# Minibinder mutations at the surface of a psyllid thioesterase

A helical phenylalanine, set among lysines and aliphatic side chains, marks the site studied here on acyl-coenzyme A thioesterase 13-like isoform X1 from Psyllidae. All structures and outcomes are computed, and none rests on a binding measurement.

Target sequence: MLGTYLLCVSTARLCTKLKPNPERLYCKFSQQKMDIKGVSGILQKMIDHGGHDTILKKVQIVEVKDDGTCKAELHIDQEHTNIFGTLHGGYIATLVDIITSLALFAHPRQGKGVSVNLNVSYLKPAKKGDDIVIEATTSKAGRTLAYLDCKIYIKQSCELVATASHCKFIRED

Starting binder: MSEDDRDLLEEMQEFQAEMERGLRENADEMDEEELRDAREFIREHAEIVRRFEAGEATPQDAAVDFIVLMMRF

The binder has 73 residues in three helices. Its L8, M12, A62, A63 and F66 surround that phenylalanine, target F29. Each design is compared with the reference, the best design so far, beginning with the starting binder.

## 1. E10->R

With E10->R, the ranking is essentially unchanged. Neither side chain holds a steady target contact from this position in helix 1, which probably explains why reversing the charge matters little. The reference stays.

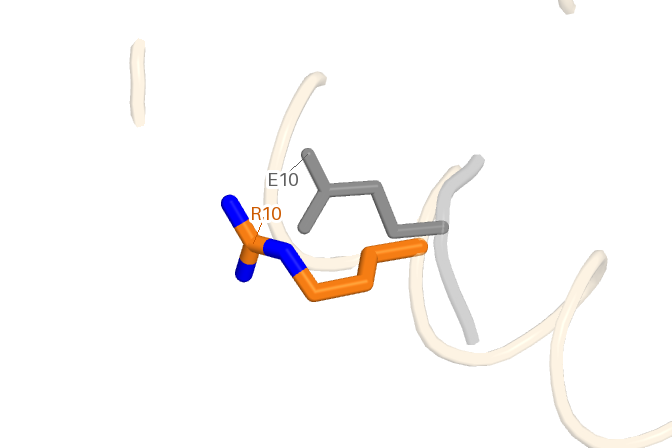
Binder mutation E10->R, with the old side chain gray and the new one orange; target residues, blue in the close-ups, are too distant to appear here. In every panel, a dashed line is a polar contact in that particular model; the text counts only contacts that most of the models share.

## 2. V64->S and F66->P

Together, V64->S and F66->P rank far worse and yield no reliable binding geometry. In the reference, these helix 3 residues cover target M34, G38, G41, I42 and K45 (V64) and L25 and F29 (F66). Serine removes hydrophobic surface and proline tends to break helices, so either could be responsible.

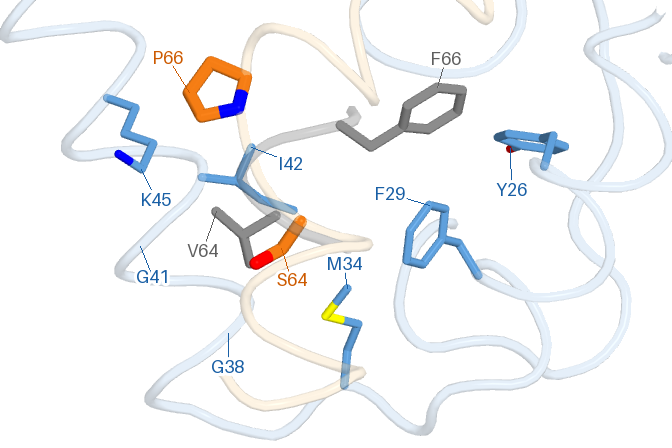
V64->S and F66->P laid onto the earlier pose, with target F29, M34, G38 and I42 among the residues shown.

## 3. A63->F

A63->F is predicted to boost binding. Alanine touches only target F29, whereas the ring also reaches Y26, M34 and Q110, apparently filling space beside helix 3. Elsewhere, binder D7 gains a salt bridge to target K28, and binder M71 meets target F105. This design becomes the reference.

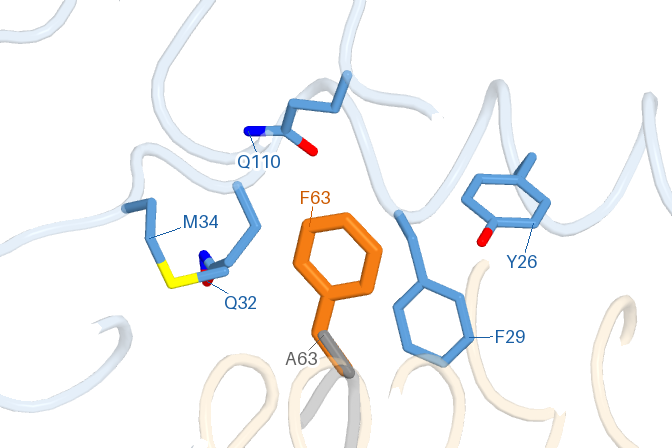
A63->F with target Y26, F29, Q32, M34 and Q110.

## 4. E14->W

E14->W leaves the ranking about level and is not kept. Glutamate only grazes target R24, while tryptophan rests against it. Losses elsewhere, including the salt bridge from binder D7 to target K28, may offset this gain on helix 1.

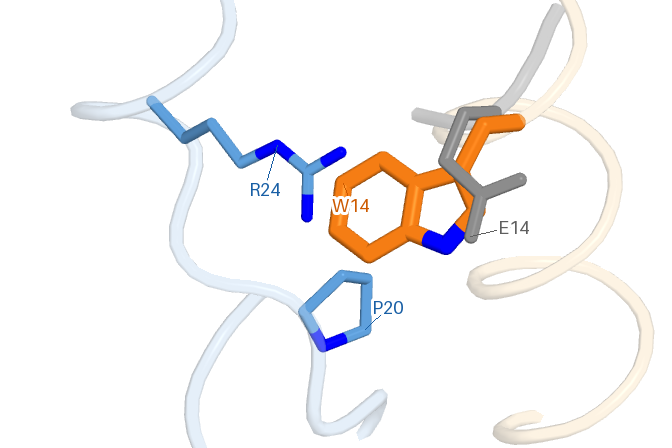
E14->W beside target P20 and R24.

## 5. D61->N

The modelled interface deteriorates with D61->N, so the reference stands. The aspartate in helix 3 brushes target K37, but asparagine has no lasting contact. Binder F66 and V68 also lose target Y26 and I42, respectively. The negative charge may help position the helix near the lysine, although so faint a contact explains little.

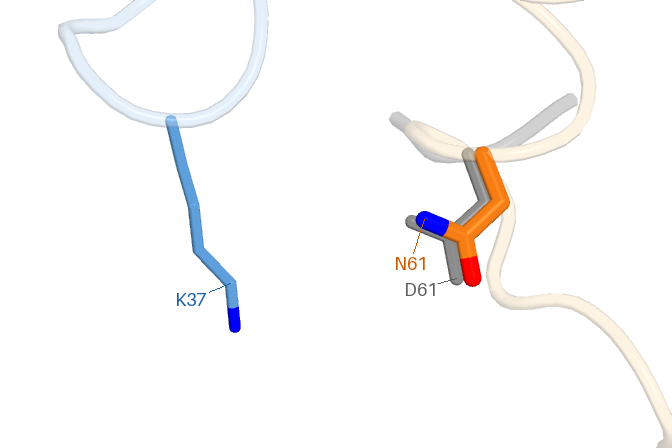
D61->N near target K37.

## 6. F63->I

F63->I is predicted to bind far worse, and the model finds no dependable pose. The ring that spans target Y26, F29, M34 and Q110 gives way to a side chain branched at its beta carbon. Since the smaller alanine is accommodated, awkward shape is a likelier cause than lost size alone.

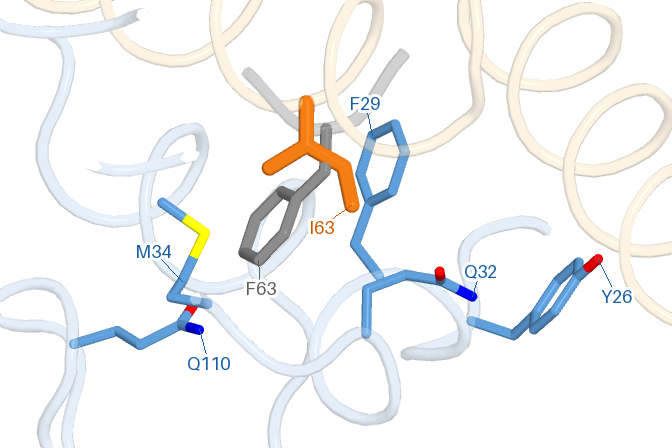
F63->I with target Y26, F29, Q32, M34 and Q110.

## 7. E34->K and F63->G

The pair E34->K and F63->G is predicted to destabilize the complex severely. In helix 2, binder E34 forms salt bridges with target R13 and K17; lysine loses them and lies against C15. Glycine at binder position 63 retains only a faint contact with target F29. Charge repulsion and lost packing are both plausible, and this design cannot separate them.

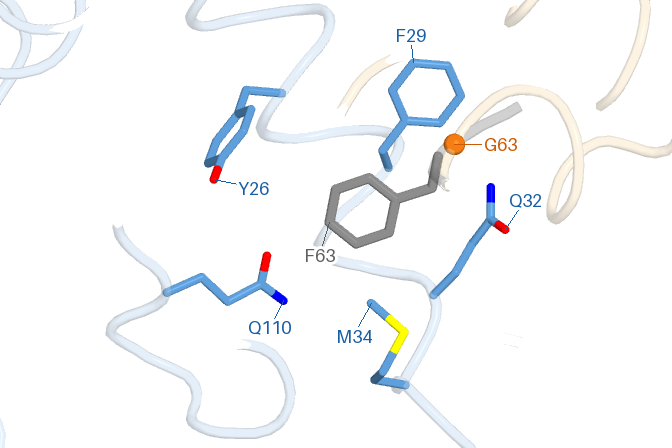
F63->G with target Y26, F29, Q32, M34 and Q110.

## 8. E18->W

E18->W ranks worse and is dropped. The glutamate in helix 1 touches target P20 and hydrogen-bonds to the N21 backbone. Tryptophan spreads across K19, P20 and N21 without that bond, while binder F15 loses target P20 and binder M19 loses target L18. The large ring may displace its neighbours from this loop.

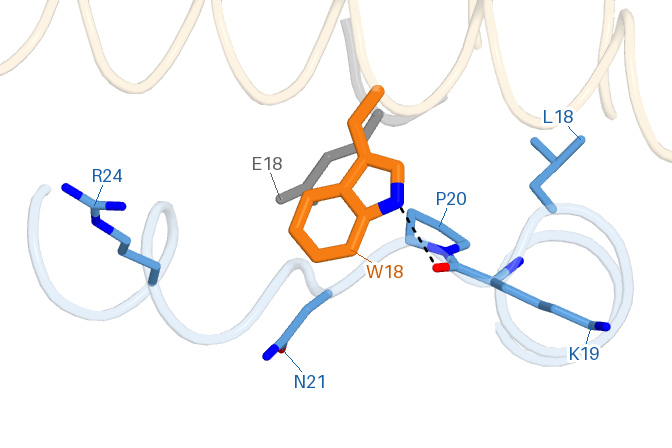
E18->W with target L18, K19, P20, N21 and R24.

## 9. Q60->D

Q60->D is predicted to diminish binding sharply, leaving no trustworthy pose. Near the start of helix 3, glutamine lies against target G38 and hydrogen-bonds to the K33 and G38 backbones. Aspartate is shorter and would bring a negative charge near target D35, which may make it a poor fit.

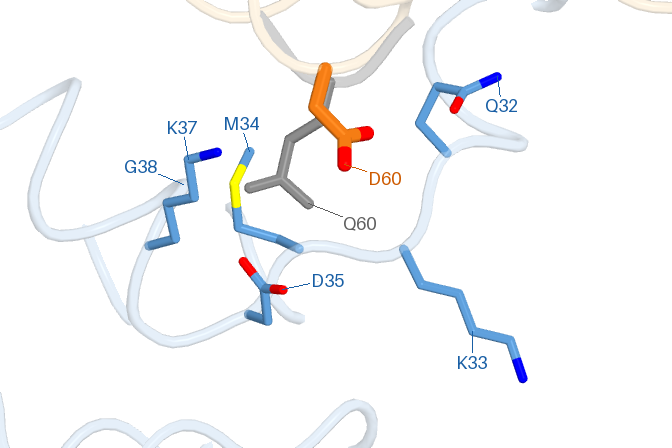
Q60->D with target Q32 through D35, K37 and G38.

## 10. D5->L and M19->L

With D5->L and M19->L, both in helix 1, the modelled interface improves, and the pair enters the reference. Binder position 5 has no steady target contact before or after. Binder L19 keeps target P20 but gives up the methionine's contact with L18, and the bridge from binder D7 to target K28 disappears. These contacts do not explain the gain, and neither mutation can be credited alone.

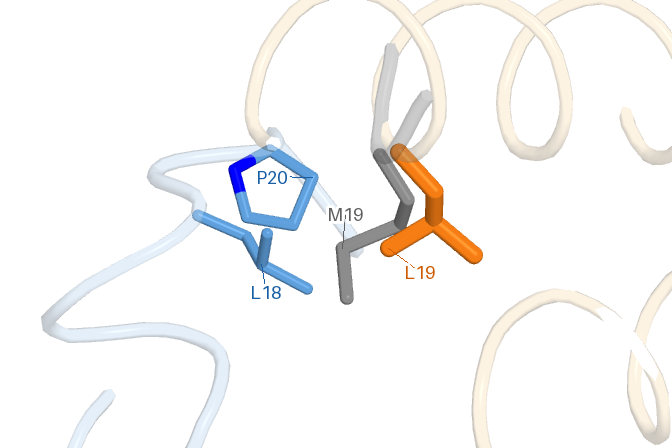
M19->L beside target L18 and P20.

## 11. M70->R

M70->R ranks far worse and is discarded. Methionine, late in helix 3, only skims target C15 and P22. Arginine hydrogen-bonds to target Y26, touches K112 and forms a salt bridge with E172, but binder F63 loses target S30. The new polar contacts may not repay the cost of confining a charge and disturbing nearby packing.

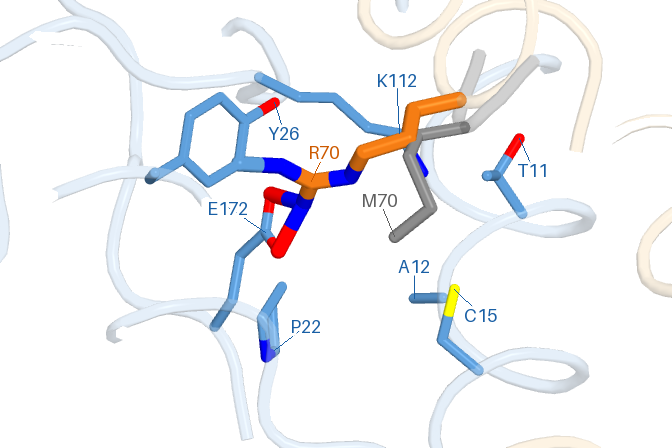
M70->R with target residues including Y26, K112 and E172.

## 12. F63->V

The modelled interface deteriorates greatly with F63->V. Valine keeps target F29 and adds Q32, but loses S30, M34 and Q110. Binder A62 also parts from target F29. As with isoleucine, beta branching seems poorly suited to this helical position, and F63 remains.

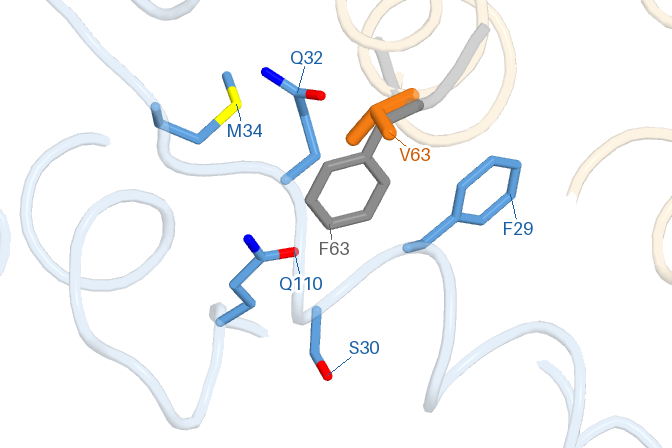
F63->V with target F29, S30, Q32, M34 and Q110.

## 13. F41->M

F41->M is predicted to stabilize the complex and is carried forward. Both side chains reach from helix 2 to target L14, and no other contacts change. Flexible methionine may fit more comfortably than a rigid ring, but the contacts alone give no reason.

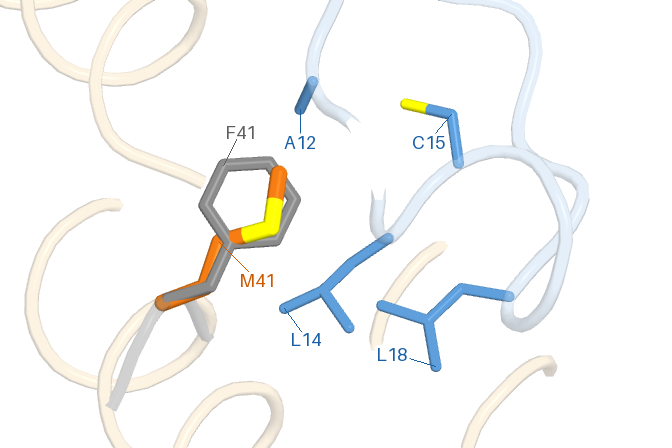
F41->M with target A12, L14, C15 and L18.

## 14. F63->L and I67->A

Combining F63->L and I67->A gives a design predicted to bind far worse. Leucine retains target Y26, F29 and M34 but loses S30 and Q110. One helical turn away, alanine keeps target F105 but no longer reaches I42. Thinner packing along helix 3 is a plausible cause, though each mutation's share is unknown.

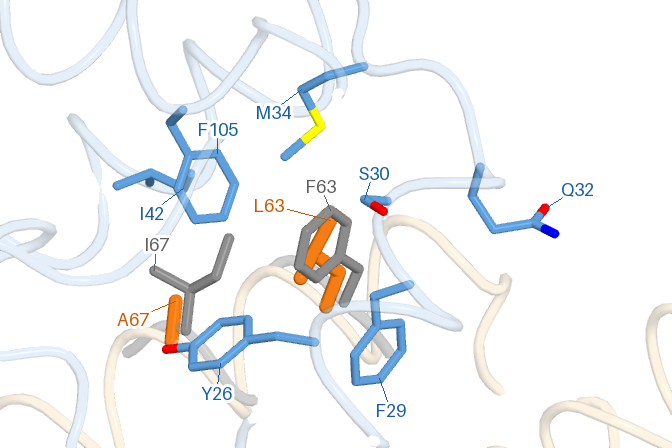
F63->L and I67->A with target residues including Y26, F29, M34, I42 and F105.

## 15. A62->V

A62->V is predicted to diminish binding greatly and is not kept. Both residues touch target F29 from helix 3, but with valine present, binder M12 loses target F29 and binder L8 loses target K28. The extra bulk probably crowds a tight junction between the binder's helices and the target ring.

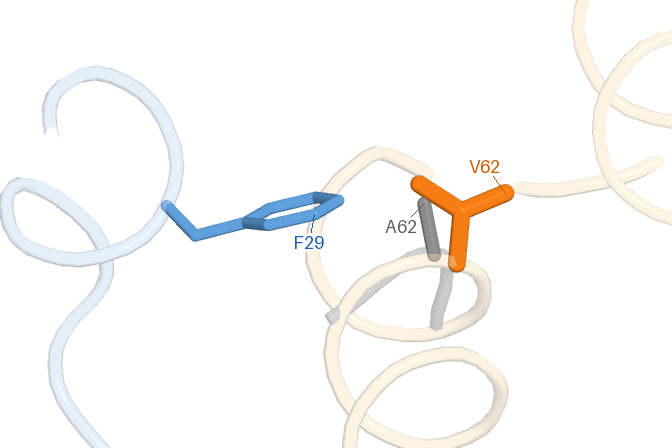
A62->V against target F29.

## 16. Q60->M

Q60->M is predicted to bind better and becomes the reference. In the preceding reference, glutamine touches target M34 and G38 and hydrogen-bonds to D35. Methionine keeps the packing without those bonds, and the backbones of binder P59 and M60 now hydrogen-bond to target Q32. Binder M71 gains target M46, while binder V64 loses target K45. Given the aspartate result, length and lack of charge appear more useful here than side-chain hydrogen bonds.

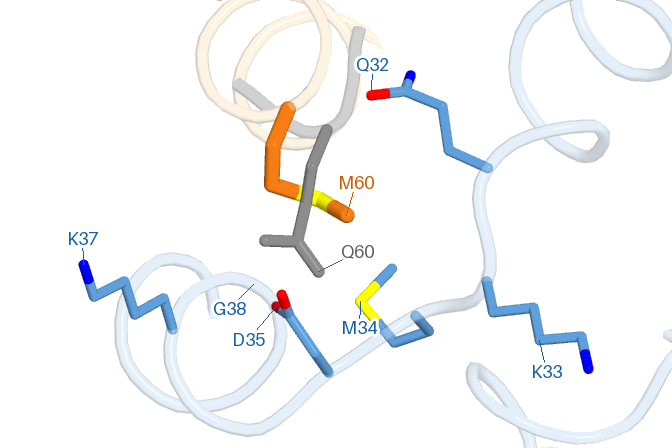
Q60->M with target Q32 through D35, K37 and G38.

## The resulting design

The best design carries D5->L, M19->L, F41->M, Q60->M and A63->F. It ranks far better than the start, and its interface is predicted with confidence.

Final binder: MSEDLRDLLEEMQEFQAELERGLRENADEMDEEELRDAREMIREHAEIVRRFEAGEATPMDAFVDFIVLMMRF

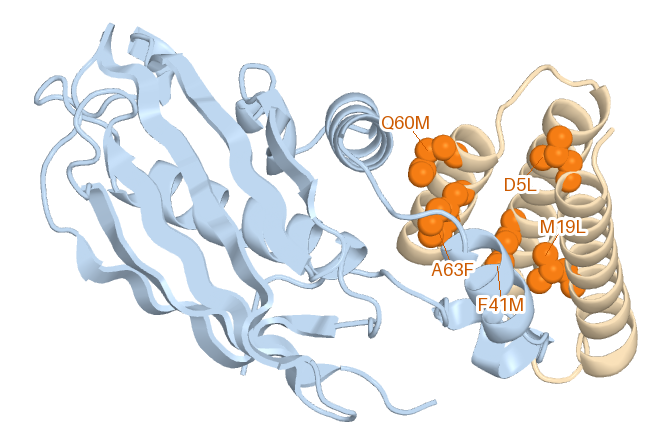
The final complex, with the target pale blue, the binder pale orange and side chains that differ from the start as orange spheres.

## What the predictions favor

The predictions favor a close hydrophobic fit around target F29, supplied by binder L8, M12, F66, a small alanine at 62 and phenylalanine at 63. Along helix 3, they favor a long, uncharged methionine at 60 against target M34 and G38. The best design retains V64 and I67 near target I42, although neither was mutated alone. Against target L14, methionine is preferred to phenylalanine at binder position 41.

Around this core, binder E11, E34, D37 and D65 pair with target R24, K17, R13 and K45, respectively. The predictions also favor keeping binder E18 and D61, whereas positions 10 and 14 tolerate the substitutions tried.

They argue against beta-branched residues at binder positions 62 and 63, aspartate at 60, arginine at 70 and tryptophan at 18. Proline within helix 3 and lysine at 34 are also suspect, though each appears only alongside another mutation.